# A nanobody against a YdhG-like domain

The target is a YdhG-like domain-containing protein from Roseivirga, possibly just one domain of it.

Target sequence: MGKMKSYNTVEEYFADQSSEVLNKLQQLRQCILEAAPHAEEKINYGIPCYALIENGKRDQQVMMAGYKNHISFYPFPTAIDAFKEELAPYTTGKGTVQFKIEEKLPLDLIKQIVIFRVKELNSTP

Starting nanobody: QVQLVESGGGLVQAGGSLTLSCVASGRTSSIFAIGWFRQAPGKEREFVAAIIWPDDETNYADSVKGRFTISRDDAKNTVYLQMNSLKPEETAVYYCAASVRATESTDESDYDYWGQGTQVTVSS

Folding the sequences together gives this model.
């Protein structure tokens, strides 16, 4: 039938994704949870979000989204700036980076980015 | 279950400026993007501008780049469209729309909730 208009859980979101997109999102999710094992997983903005601080607001989360031909990772503008040289091969926006579905994800880089965000949030009182 | 209400439409001279507002209510935490679309009489509804909620990234139709600015006030759940240097061909009903799914932001079929529209008339 038609697509769901909204999702209440990450499982619902994943169930609505194509197999290729789902595979990439699950790899990204694994990177996030390995770097931040206590992150709170939830749906916000209609996409999977990972609060890096208890009850973290938007600037304390990382997020991801699936599209037809790529996935997006939303690690926040400070992370995009901090890793701009390593992210040069990828399409980036202010607080986002895109990974094409047909290419391998840079798993170690993604983990480094999440670790950076965790450290940034823990070092700012 | 998102409700959207547009305001700020009206009559303005060519070259003038107008600010449209879109107030969102209901389950606003589910919003991925807010977009503005417009439809002139007898024409297809077309994309104008959008703002992406996760990172505040903005997109504009080529015809409005540099003249229109989309912004938001998170505390008021309100999105603004500042329209400068308006042209007569921009006379249309302007619609605010919300997507609760990840989207490329420019295709109206990706938007799940729509306002009733506000008329903008640009006189020559």
């Amino acid at each position: 039938m038609g697509k769901m208009k909204s999702y209440n859980t990450v499982e619902e979101y994943f169930a609505d994704q194509s197999s290729e997109v789902l595979n990439k999102l699950q790899q990204l999710r694994q990177c996030i949870l390995e770097a931040a094992p206590h992150a709170e997983e939830k749906i916000n903005y209609g996409i999977p979000c990972y609060a890096l601080i208890e009850n973290g607001k938007r600037d304390q989360q990382v997020m991801m989204a699936g599209y037809k031909n790529h996935i997006s990772f939303y690690p926040f503008p400070t992370a995009i700036d901090a890793f701009k040289e390593e992210l040069a091969p990828y399409t980036t926006g202010k607080g986002t980076v895109q990974f094409k579905i047909e290419e391998k994800l840079p798993l170690d880089l993604i983990k480094q980015i999440v670790i950076f965000r965790v450290k940034e949030l823990n070092s700012t009182p | 279950q998102v409700q959207l209400v547009e305001s700020g439409g009206g009559l303005v001279q060519a070259g003038g400026s107008l600010t449209l507002s879109c107030v969102a209510s209901g389950r606003t935490s589910s919003i991925f993007a807010i977009g503005w679309f417009r439809q002139a009489p007898g024409k297809e509804r077309e994309f104008v501008a959008a703002i992406i909620w996760p990172d505040d990234e903005t997109n504009y139709a080529d015809s409005v780049k540099g003249r229109f600015t989309i912004s938001r006030d998170d505390a008021k759940n309100t999105v603004y469209l500042q329209m400068n240097s308006l042209k007569p061909e921009e006379t249309a009903v302007y619609y605010c729309a919300a997507s609760v799914r990840a989207t490329e932001s420019t295709d109206e079929s990706d938007y799940d909730y729509w306002g009733q529209g506000t008329q903008v008339t640009v006189s020559s």

The site centres on target Y45, I47 and Y74, met by the binder's CDR1 and CDR2. CDR2 also reaches target R58, while CDR3 lies against target K5 and Y67. Numbering is sequential along each chain, with no antibody scheme.

All structures and binding changes here are a computer model's predictions, not observations. Each candidate is made from, and compared with, the best design so far, called the reference.

## The loops around target Y45

What does S30Q/F32L do? In CDR1, S30 grazes target Y45 and G46, and F32 rests on target I47.

Prediction: Affinity decreases sharply, and no reliable pose emerges. Leucine may cover I47 less well than a ring, though S30Q could also be responsible.

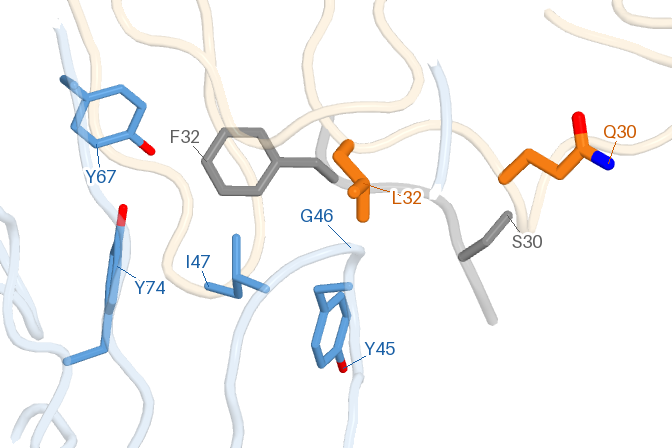
S30Q/F32L near target Y45, G46 and I47, with old side chains gray, new ones orange and target residues blue. Here and below, any dashes link polar atoms that lie close in one sampled model; the text counts only contacts that most of the models share.

How does W53Y/R101W fare? W53 in CDR2 packs against target Y45 and has a backbone hydrogen bond to target R58. R101 in CDR3 lies against target K5, near the like-charged K3.

Prediction: It comes out far behind, with no dependable pose. Any relief of charge repulsion seems outweighed, but the cause is unclear.

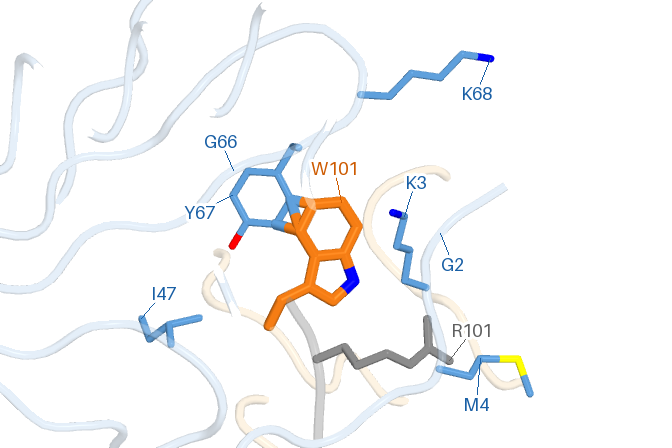
R101W near target K3, M4 and Y67.

What about W53K/E57L/V100Q? Besides replacing W53 on target Y45, this alters E57, which brushes target G93 and K94, and V100, which brushes target K5 and G46.

Prediction: The candidate is far inferior by the score, and its placement is uncertain. A lysine near the positive target R58 is one plausible liability.

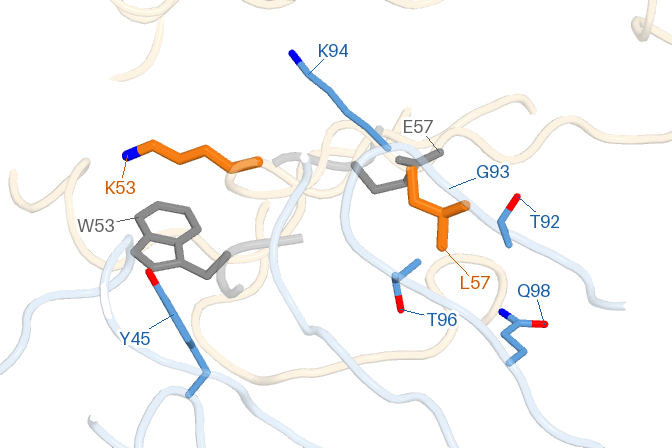
W53K/E57L near target Y45, G93 and K94.

## CDR2 between target Y74 and R58

What follows from P54W/D56L? P54 sits against target Y45, I47 and Y74, and D56 forms a salt bridge with target R58.

Prediction: This comes out ahead and becomes the reference. The pose shifts: W54 spreads over target R58, M63, Y74, F76 and G95 and hydrogen-bonds to R58's backbone, while L56 only skims target K94. Broader burial probably offsets the lost salt bridge and the loosened hold on target Y45 and I47.

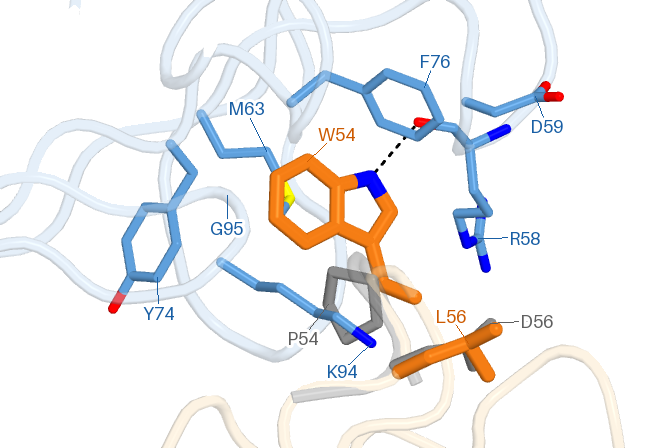
P54W/D56L near target R58, M63, Y74 and F76.

And S29D/W53L/W54P? S29 now only grazes target Y45, W53 has no steady contact, and W54 fills the patch around target M63 and Y74.

Prediction: Affinity increases, so these changes carry forward alongside L56. The pose moves again, returning P54 to target Y45, I47 and Y74. L53 packs against target Y45, D29 pairs backbone to backbone with target Y45 and G46, and R27 hydrogen-bonds to target Y7 and N8. Smaller CDR2 side chains may let CDR1 settle in.

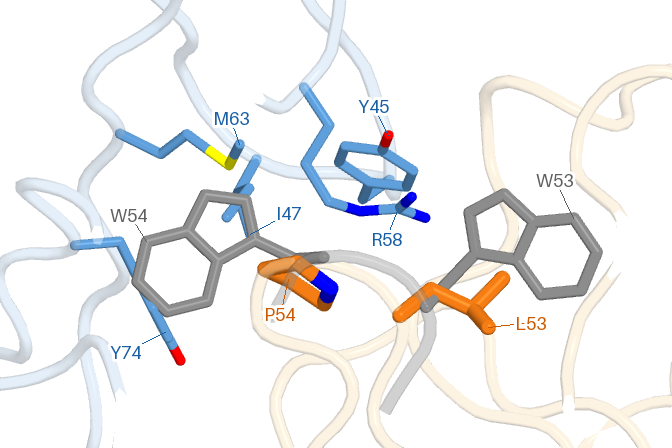
W53L/W54P near target Y45, I47, R58 and Y74.

Where does I31G/P54D/A102I lead? I31 skims target Y45 and G46, P54 occupies its hydrophobic patch, and A102 meets target Y67.

Prediction: It falls far behind and has no trustworthy pose. Burying an aspartate among target Y45, I47 and Y74 is a likely cost.

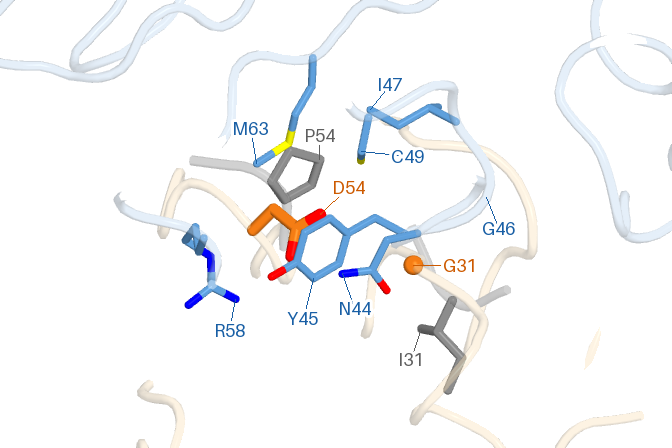
I31G/P54D near target Y45, G46 and I47.

## The CDR1 edge and its neighbours

What happens with S30Y/L53F/L56Y? S30 lightly touches target S6, Y45 and G46, while L53 and L56 lean on target Y45 and R58, respectively.

Prediction: Affinity decreases greatly. Y30 reaches target S6, Y7, N8 and I43, and Y56 adds target F76, P77 and K94. However, R27 loses its hydrogen bonds, and F53 lacks the backbone bond to target R58. The rings may displace more useful contacts than they make.

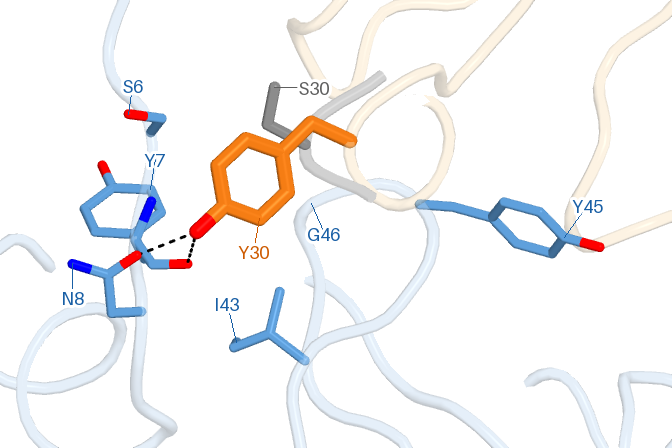
S30Y near target S6, Y7, N8 and I43.

How does S30T/P54V/E104H compare? S30 is at the rim and P54 at the centre, while E104 touches target Y67 and hydrogen-bonds to target H70.

Prediction: By the score, it is much inferior. T30 rests on target S6, and V54 keeps proline's contacts and adds target M63. Hydrogen bonds to target H70, from R27 to target Y7 and from L53 to target R58 disappear. Proline's rigidity may help shape CDR2, but this is not isolated.

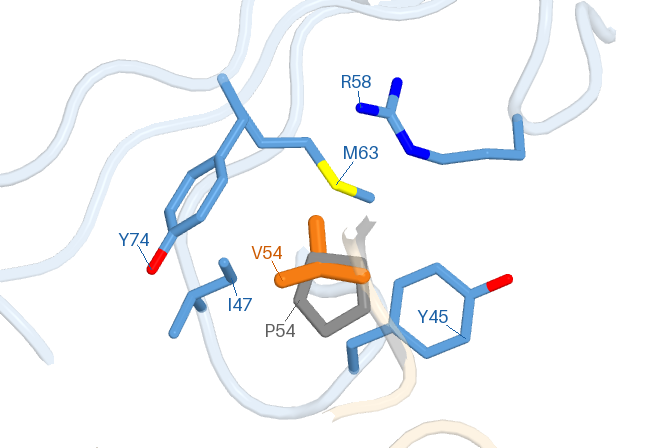
P54V near target Y45, I47, M63 and Y74.

What is the effect of D29Y/F32Q/D112L? D29 pairs with the backbone of target Y45 and G46, F32 covers target I47, and D112 in CDR3 has no steady partner.

Prediction: The candidate comes out well behind, without a credible pose. Polar glutamine probably suits I47 poorly, and tyrosine may crowd the backbone pairing.

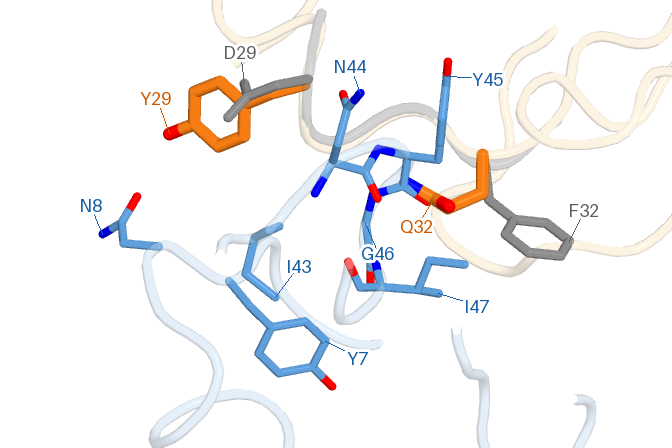
D29Y/F32Q near target Y45, G46 and I47.

And R27S/L56N/S109N? R27 hydrogen-bonds to target Y7 and N8, L56 lies along target R58, and S109 makes no lasting contact.

Prediction: Affinity decreases steeply. S27 and N109 have no steady partners, N56 only brushes target K94, and framework D74 loses its salt bridge to target R58. The shorter or more polar replacements seem to loosen both edges of the site.

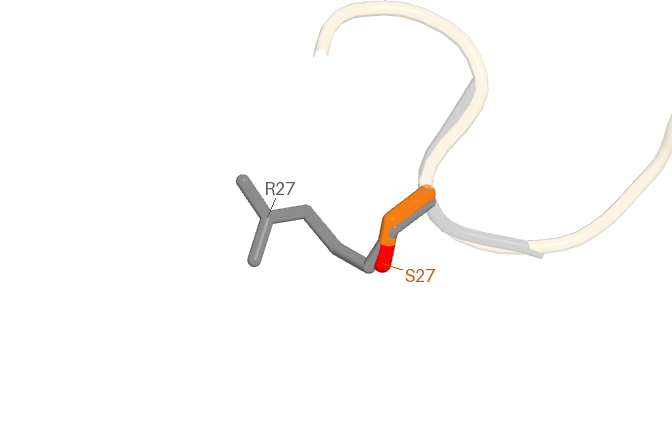
R27S, with no target residue close enough to draw.

## CDR3 and the adjoining loops

What does D29S/V100G/S105G bring? D29 binds through its backbone, V100 grazes target M4, and S105 has no regular contact.

Prediction: Affinity is about unchanged, and the reference stays. S29 keeps both backbone bonds, suggesting that aspartate's charge is dispensable. G100 remains marginal and G105 unengaged.

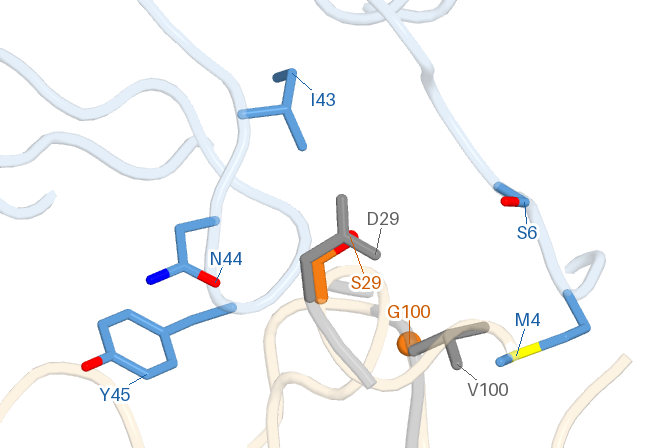
D29S/V100G near target M4, S6 and Y45.

How about L56G/T106V/D107L? L56 rests on target R58, and neither CDR3 residue steadily meets the target.

Prediction: This one comes out behind. G56 only skims target R58 and K94, and V106 and L107 find no partner. Lost packing at 56 is the likeliest explanation.

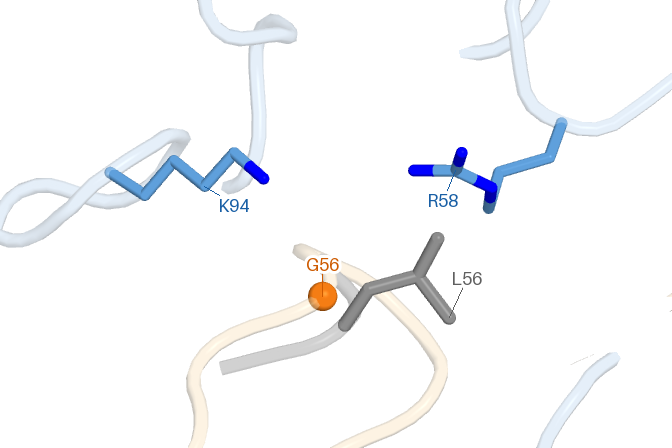
L56G near target R58 and K94.

What comes of D29Y/I31A/L53G? All three positions border target Y45: D29 by backbone pairing, I31 lightly and L53 by packing.

Prediction: It is far inferior by the score. Y29 disengages and S30 takes over the backbone pairing, while A31 and G53 scarcely reach target Y45. CDR1 appears to slip by one residue just as CDR2 loses packing.

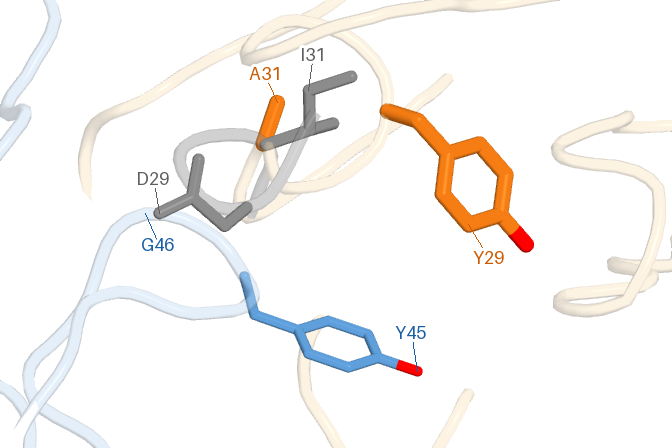
D29Y/I31A near target Y45 and G46.

What does S99G/V100L/D112I do? Of these CDR3 residues, only V100 regularly reaches the target, brushing its M4.

Prediction: The candidate comes out ahead and becomes the reference. L100 and I112 both pack against target M4, while G99 makes no steady contact. S30 also gains a hydrogen bond to target S6. A hydrophobic cradle for the methionine probably helps, though no single change can claim the credit.

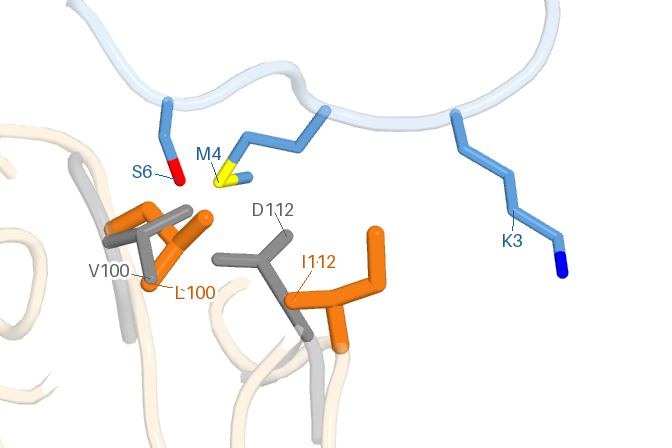
V100L/D112I near target K3, M4 and S6.

How does L53R/P54S/L100T fare? L53 and P54 cover target Y45, P54 also meets target I47, M63 and Y74, and L100 contacts target M4.

Prediction: Affinity decreases heavily. In a shifted pose, R53 has no stable contact, S54 skims target F76 and P77, and T100 skims target Y45. R27's bonds and D29's bond to target Y45 are lost. Polar side chains seem ill suited to these hydrophobic surfaces.

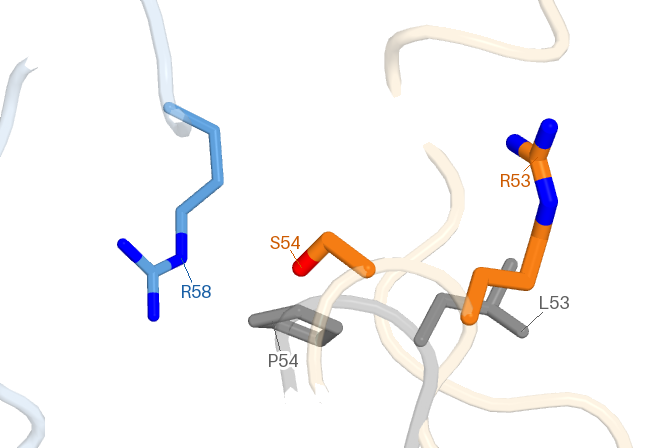
L53R/P54S near target R58.

## What this target wants

The best design carries S29D/W53L/D56L/S99G/V100L/D112I. It comes out far ahead of the start in the prediction, with a confidently modelled interface.

Final nanobody: QVQLVESGGGLVQAGGSLTLSCVASGRTDSIFAIGWFRQAPGKEREFVAAIILPDLETNYADSVKGRFTISRDDAKNTVYLQMNSLKPEETAVYYCAAGLRATESTDESDYIYWGQGTQVTVSS

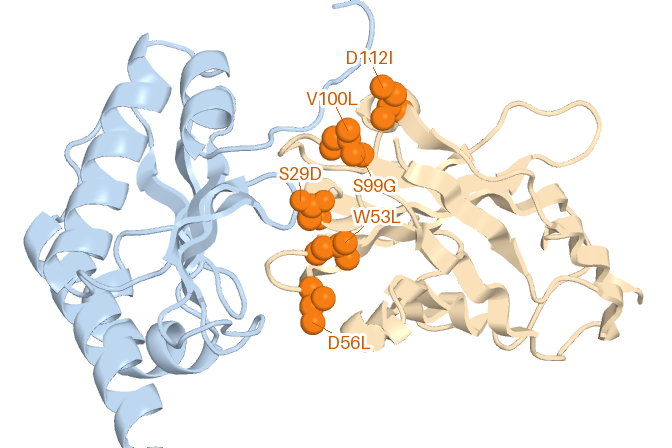
The whole final complex, with the target pale blue, the binder pale orange and changed side chains as orange spheres.

The predictions favor a hydrophobic centre: binder F32 on target I47, L53 on target Y45, and P54 among target Y45, I47, M63 and Y74. Tryptophan at 54 is also accommodated, in a different pose. Leucine at 56 suits the aliphatic stem of target R58.

In CDR1, they favor a long hydrogen-bond donor at 27 for target Y7 and N8, serine at 30, and aspartate or serine at 29, where the backbone does the binding. In CDR3, they favor aliphatic residues at 100 and 112 around target M4. Binder R101 is worth keeping too, since it ends up against target M4 and Y7 and salt-bridged to target D16.

They disfavor charged or small polar residues at 53 and 54, tyrosine at 29 or 30, replacing F32, and shortening R27 or L56. Because the changes came in groups, each of these preferences is an inference.